# Antibody substitutions against a Mesorhizobium DUF3606 protein

The target was a DUF3606 domain-containing protein from Mesorhizobium.

Target sequence: MADDSAEHVFRNPNRVSADEAYEVGYFAGVNGITEDQVRALIKLHGEDVVVLVIEARKLREPEQHPLPSVPL

Starting antibody Fv, with heavy (HC) and light (LC) chains each numbered sequentially: VH: EVQLVESGGGLVQPGGSLRLSCAASGFTFSSYWMTWVRQAPGKGLEWVSYITSNGSNTYYADSVKGRFTISRDNSKNTLYLQMNSLRAEDTAVYYCARGFGLFYPLGFDVWGQGTLVTVSS VL: DIQMTQSPSSLSASVGDRVTITCQASQDIVFNLNWYQQKPGKAPKLLIYDADYLHTGVPSRFSGSGSGTDFTFTISSLQPEDIATYYCQQNLYFPPTFGQGTKVEIK

All structures and binding effects described here were predicted by computation rather than measured.

## Trial 1

LC Leu92His with LC Tyr93Trp underperformed the starting design in silico. In CDR-L3, Leu92 had rested against target Val49 and Val53, and Tyr93 against target Pro13 and Val49. The variant could not be placed reliably on the target. A polar histidine or a bulkier tryptophan may have suited this hydrophobic patch poorly, but their effects were not separated. The starting sequence remained the working design.

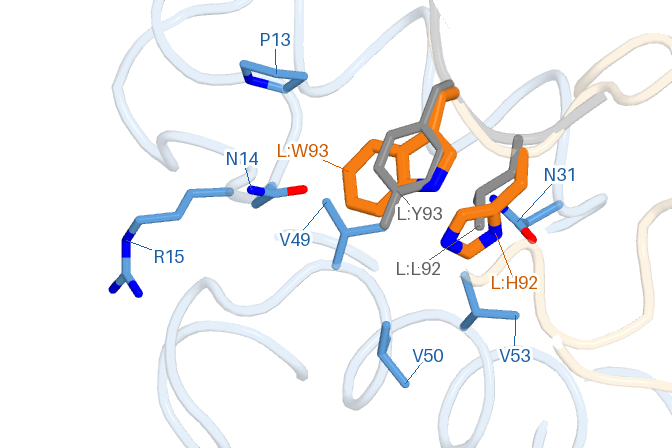
LC Leu92His and Tyr93Trp are overlaid on the earlier pose near target Pro13, Val49 and Val53, with old side chains gray, new ones orange and target residues blue. In every panel, a dashed line is a polar contact in that particular model; the description keeps to bonds found in a majority of the models.

## Trial 2

LC Asp50Phe underperformed in silico and was discarded. This CDR-L2 aspartate had formed a salt bridge with target Arg60, which an uncharged ring cannot do. No dependable binding arrangement emerged, suggesting that the charge pair helped hold the modelled complex together.

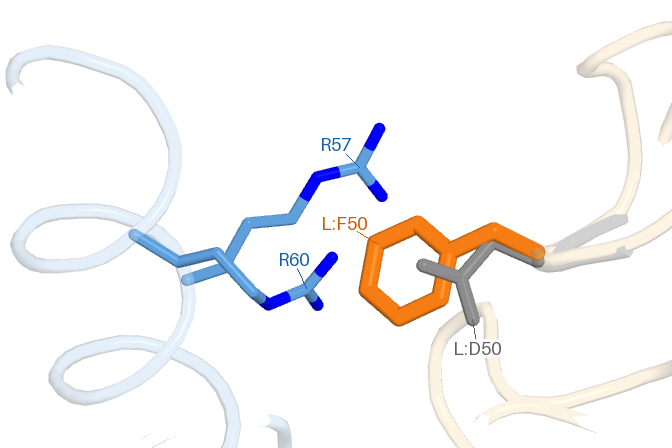
LC Asp50Phe is superimposed on the earlier pose beside target Arg57 and Arg60.

## Trial 3

With LC His55Phe, the variant matched the working design in silico and was not adopted. Neither side chain touched the target consistently from this CDR-L2 position, so there was probably little to gain or lose.

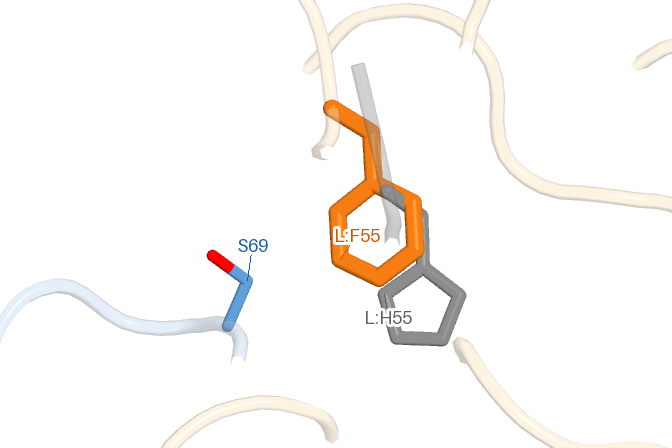
LC His55Phe is shown with target Ser69.

## Trial 4

Together, LC Val30Leu and LC Asn91Glu underperformed in silico and were dropped. LC Val30, in CDR-L1, had nestled against target Val50 and Val53, while LC Asn91 lay against target Val30. The variant's position on the target was uncertain. A longer leucine might crowd the valines, and glutamate brings charge to a nonpolar surface, but the trial could not distinguish these explanations.

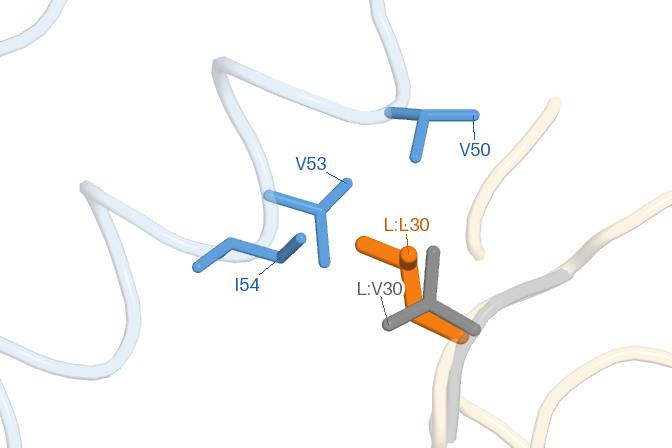
LC Val30Leu is overlaid on the earlier pose near target Val50, Val53 and Ile54.

## Trial 5

LC Tyr53Arg underperformed the working design in silico, so tyrosine stayed. In CDR-L2 it had hydrogen-bonded to target Arg57 and Glu61, whereas the arginine variant gave no trustworthy complex. The large guanidinium group may have fitted awkwardly between these oppositely charged neighbors.

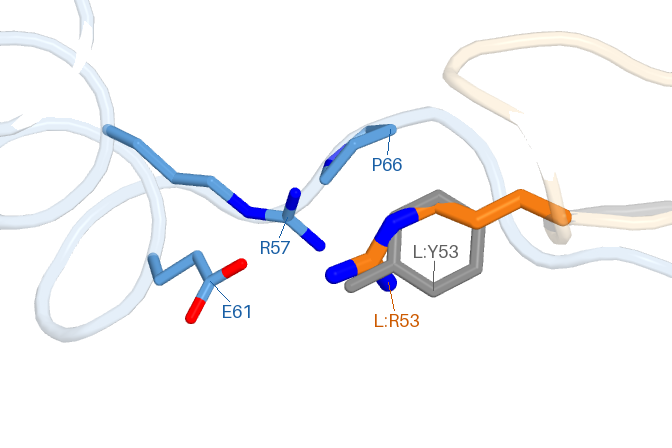
LC Tyr53Arg is superimposed on the earlier pose with target Arg57, Glu61 and Pro66.

## Trial 6

LC His55Leu performed on a par with the working design in silico and was set aside. Like histidine and phenylalanine, leucine made no lasting contact, so extra hydrophobicity apparently had nothing to engage.

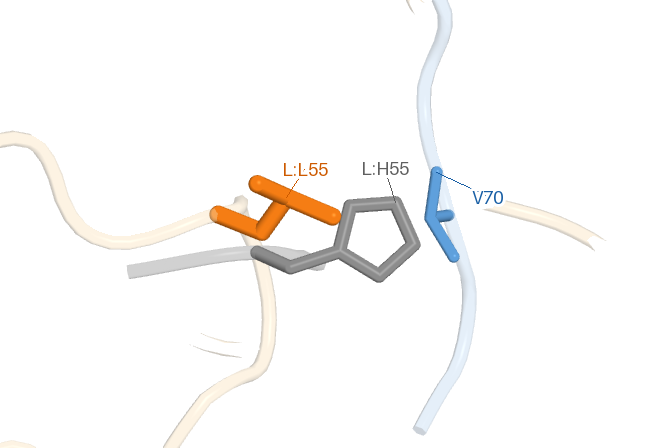
LC His55Leu is shown with target Val70.

## Trial 7

The LC Phe94Val variant underperformed in silico and was rejected. The CDR-L3 phenylalanine had lain against the rings of target Phe10 and Tyr26, and without it no convincing binding mode appeared. Valine is also hydrophobic, but was probably too short to fill this aromatic cluster.

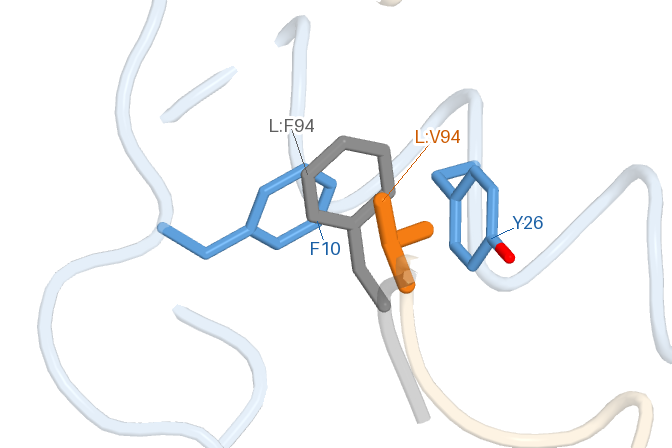
LC Phe94Val is overlaid on the earlier pose beside target Phe10 and Tyr26.

## Trial 8

Combining LC Asp50Tyr with LC Pro96Ser gave a variant that underperformed in silico and was not kept. Asp50 had paired with target Arg60, while Pro96 in CDR-L3 only grazed target Tyr26. The new complex was unresolved. Losing the salt bridge would fit Trial 2, although removing proline could also have loosened its loop.

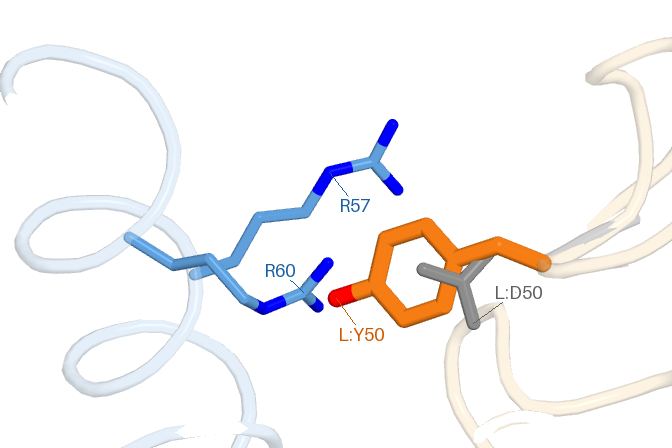
LC Asp50Tyr is superimposed on the earlier pose near target Arg57 and Arg60.

## Trial 9

HC Tyr104Gln outperformed the working design in silico and replaced it. At this CDR-H3 position, glutamine preserved tyrosine's contact with target Gly32 and Ile33 and added a hydrogen bond to the Ile33 backbone. A flexible amide is a natural partner for exposed loop backbone, which may explain the gain in this setting.

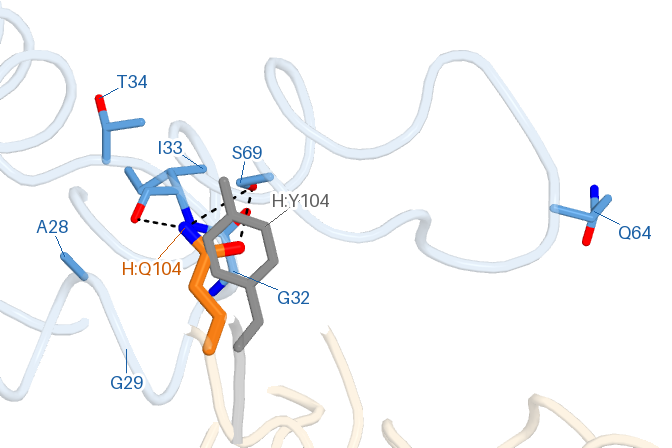
HC Tyr104Gln is shown with target residues including Gly32, Ile33 and Thr34.

## Trial 10

Adding HC Phe100Pro outperformed the working design in silico, and the substitution was carried forward. Phenylalanine had made no persistent contact from CDR-H3, but proline settled against target Gly29. HC Trp33 also gained contact with target Tyr26, and HC Leu102 with target Thr34. Proline restricts the backbone and may have shaped the loop for a closer approach to the helix, where glycine leaves room.

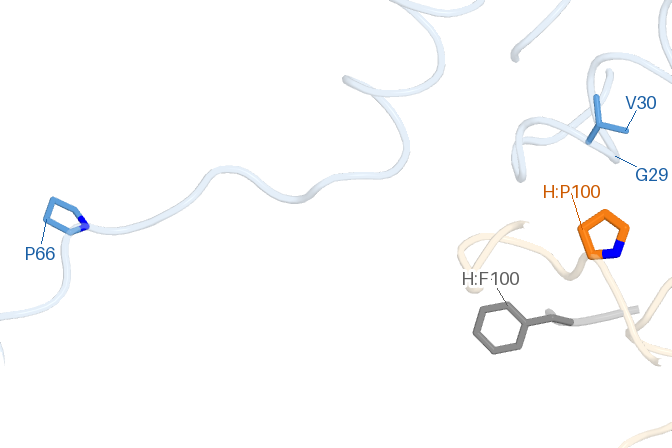
HC Phe100Pro is shown with target Gly29, Val30 and Pro66.

## Trial 11

HC Tyr50Met with LC Tyr53Phe tied with the working design in silico, and neither was retained. Methionine, in CDR-H2, still met target Tyr26. Phenylalanine stayed against target Arg57 but, lacking a hydroxyl, lost the hydrogen bonds to it and to target Glu61. Contacts of HC Trp33 with target Tyr26 and HC Tyr59 with target Phe10 also disappeared. These interactions seemed dispensable, unless the substitutions offset each other.

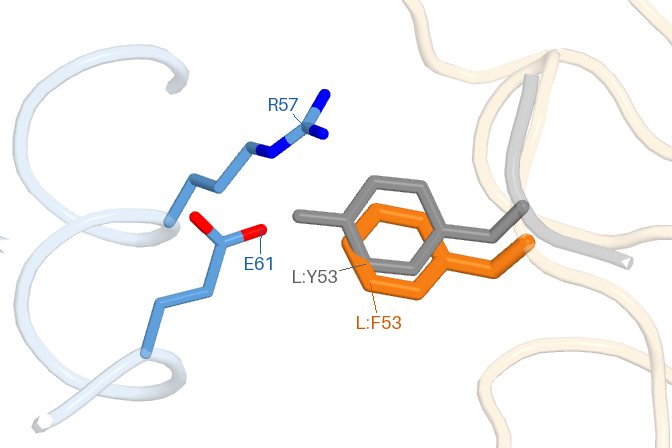
LC Tyr53Phe is shown beside target Arg57 and Glu61.

## Trial 12

HC Pro100Val underperformed in silico, leaving proline in place. Valine touched target Val30 as well as Gly29, so lost contact at this position did not explain the decline. Since proline surpassed both phenylalanine and valine, its backbone constraint probably mattered more than hydrophobic surface.

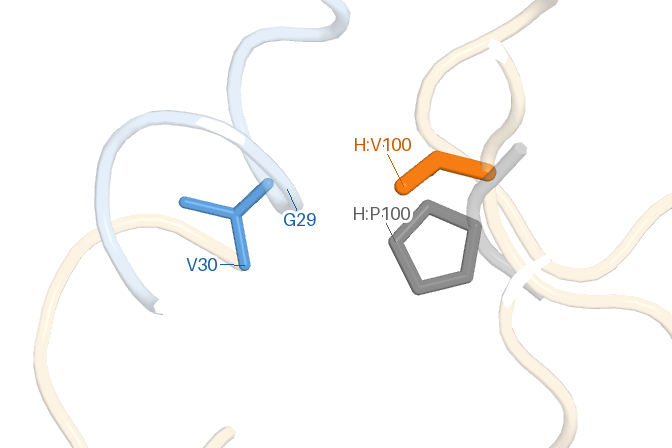
HC Pro100Val is shown beside target Gly29 and Val30.

## Trial 13

HC Phe103Gln with LC Tyr53Lys outperformed the working design in silico, and both were adopted. In CDR-H3, Phe103 had leaned on target Arg60 and made a backbone hydrogen bond with target Gly32, while glutamine held no regular contact. Lysine exchanged tyrosine's interactions for a salt bridge to target Glu61, despite the nearby positive charge of target Arg57.

The salt bridge was a plausible benefit, but neither substitution was tested alone. Given arginine's result in Trial 5, positive charge was apparently insufficient, and lysine's slimmer shape or the changed CDR-H3 may have mattered.

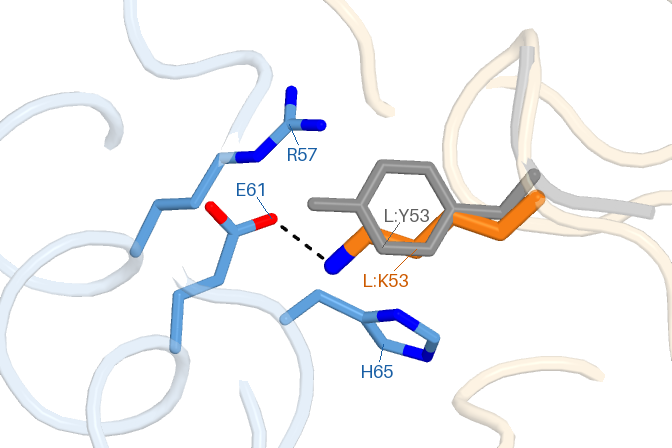
LC Tyr53Lys is shown with target Arg57, Glu61 and His65.

## Trial 14

HC Ser31Asp, HC Asn57Gly, HC Gly101Leu and LC Asn91Glu jointly outperformed the working design in silico, and all were kept. HC position 31 remained without stable contact, and Gly57 gave up a faint touch on target Tyr22. Leu101 brushed target Gly32, whereas glycine had formed a backbone hydrogen bond with target Gly29. Glu91, like asparagine, lay against target Val30.

Elsewhere, HC Gln103 gained a backbone hydrogen bond with target Gly32, and HC Pro105 gained contact with target Asn31 and Gly32. HC Leu106 left target Asn31 and Arg60, and HC Thr58 lost its backbone hydrogen bond to target Tyr22. A reseated CDR-H3 may have helped, but no single substitution could be credited. Glu91, also present in Trial 4, was evidently tolerable here.

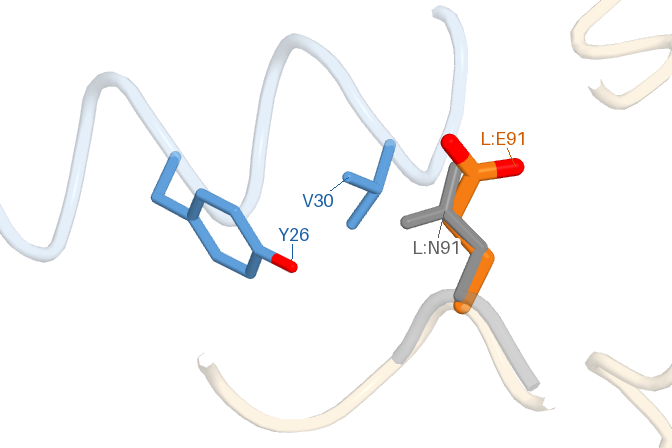
LC Asn91Glu is shown beside target Tyr26 and Val30.

## Trial 15

LC Leu92Phe underperformed in silico and was abandoned. The ring reached target Val50 in addition to Val49 and Val53, but LC Val30 lost contact with target Val53. A backbone hydrogen bond to target Tyr26 also passed from LC Tyr93 to LC Glu91. The larger side chain appeared to disturb its neighbors, suggesting that leucine better fitted the space.

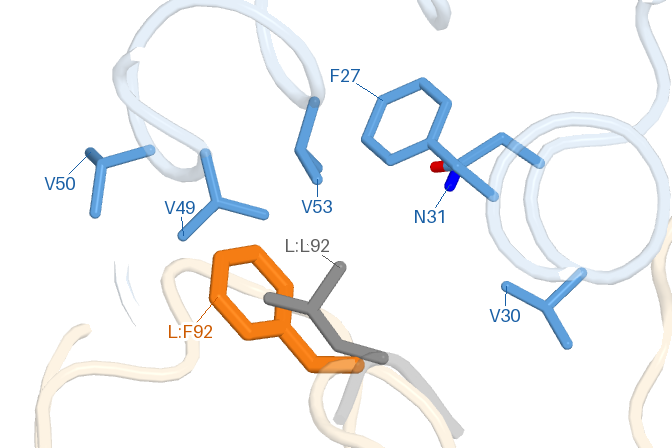
LC Leu92Phe is shown with target residues including Val49, Val50 and Val53.

## Trial 16

HC Ser53Asn came out level with the working design in silico, so serine stayed. Neither small polar residue engaged the target steadily from CDR-H2, consistent with the unchanged result.

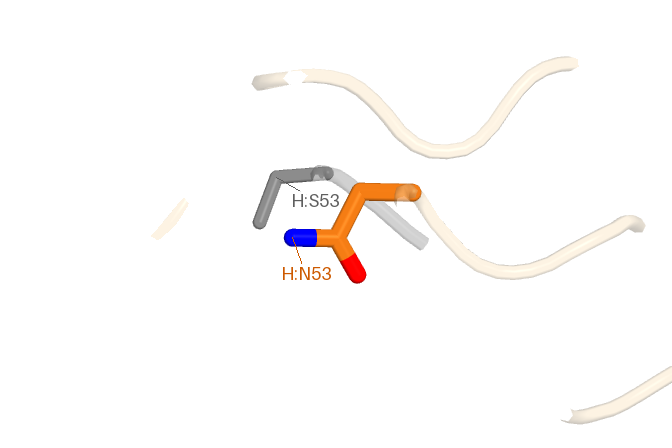
HC Ser53Asn is shown with no target residue close enough to draw.

## Trial 17

LC Asn32Val underperformed in silico and was not adopted. The CDR-L1 asparagine had hydrogen-bonded to target Asn31, whereas valine only skimmed target Val53 and Arg57. LC Asp50 switched its salt bridge from target Arg60 to Arg57, and LC Asp28 left target Val50. Although LC Lys53 moved away from target Arg57 and LC Glu91 gained a backbone hydrogen bond to target Tyr26, these changes did not compensate. The amide probably helped align the light chain.

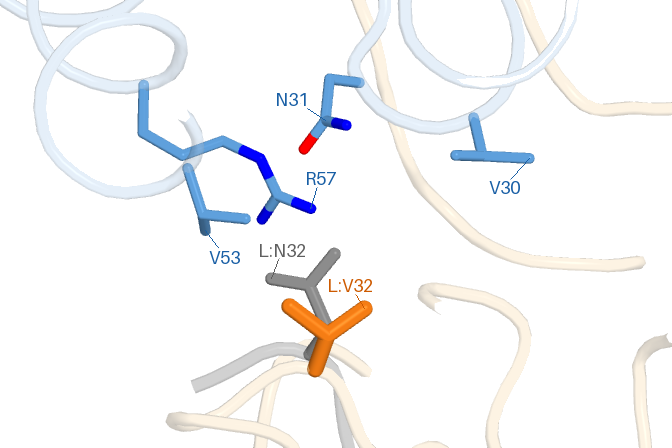
LC Asn32Val is shown with target Val30, Asn31, Val53 and Arg57.

## Trial 18

HC Gln104Tyr with LC Asp52Ser was comparable to the working design in silico and was not kept. Neither position had sustained contact before or after. Glutamine had by now lost its Trial 9 interactions, so its earlier advantage may have depended on the earlier loop arrangement.

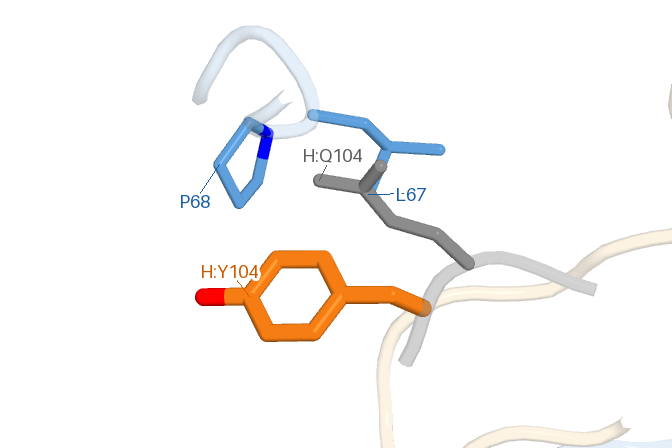
HC Gln104Tyr is shown with target Leu67 and Pro68.

## What the predictions favor

The best design came from Trial 14 and far outperformed the start in silico, with a confidently predicted interface. It carried HC Ser31Asp, Asn57Gly, Phe100Pro, Gly101Leu, Phe103Gln and Tyr104Gln, plus LC Tyr53Lys and Asn91Glu.

Final sequence: VH: EVQLVESGGGLVQPGGSLRLSCAASGFTFSDYWMTWVRQAPGKGLEWVSYITSNGSGTYYADSVKGRFTISRDNSKNTLYLQMNSLRAEDTAVYYCARGPLLQQPLGFDVWGQGTLVTVSS VL: DIQMTQSPSSLSASVGDRVTITCQASQDIVFNLNWYQQKPGKAPKLLIYDADKLHTGVPSRFSGSGSGTDFTFTISSLQPEDIATYYCQQELYFPPTFGQGTKVEIK

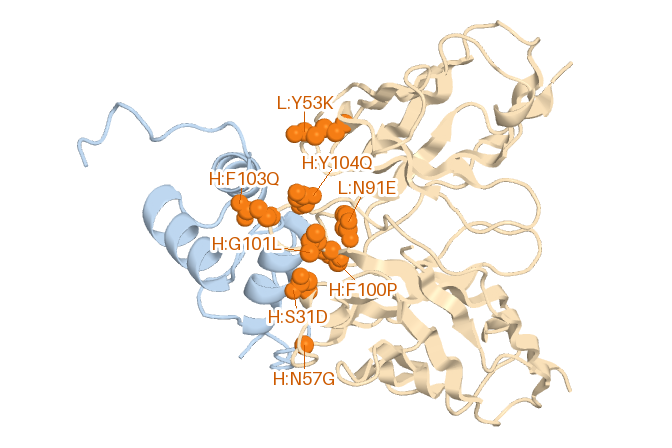
The whole final complex is shown with the target pale blue, the binder pale orange and side chains that differ from the start as orange spheres.

The predictions favored well-fitted hydrophobic side chains: LC Val30 and Leu92 on the target's Val49, Val50 and Val53 patch, and aromatic LC Phe94 against target Phe10 and Tyr26. HC Trp33, HC Tyr59, LC Phe31 and LC Tyr93 supplied further aromatic contacts, though none was tested alone. Proline was preferred at HC position 100, beside target Gly29 and Val30, with the rest of CDR-H3 following target Asn31 through Thr34.

The favored polar partners were the LC Asn32 amide for target Asn31 and the LC Asp50 carboxylate for target Arg60. LC Lys53 paired with target Glu61, though its support came only from a combined substitution.

The predictions argued against rings at LC positions 50 and 92, arginine at LC 53, and valine at LC 32, LC 94 or HC 100. Changes at LC 55 and HC 53, which lacked steady contact, offered nothing. Extra contact alone did not improve predicted binding, and side-chain fit, loop shape and matched polar groups appeared to matter more.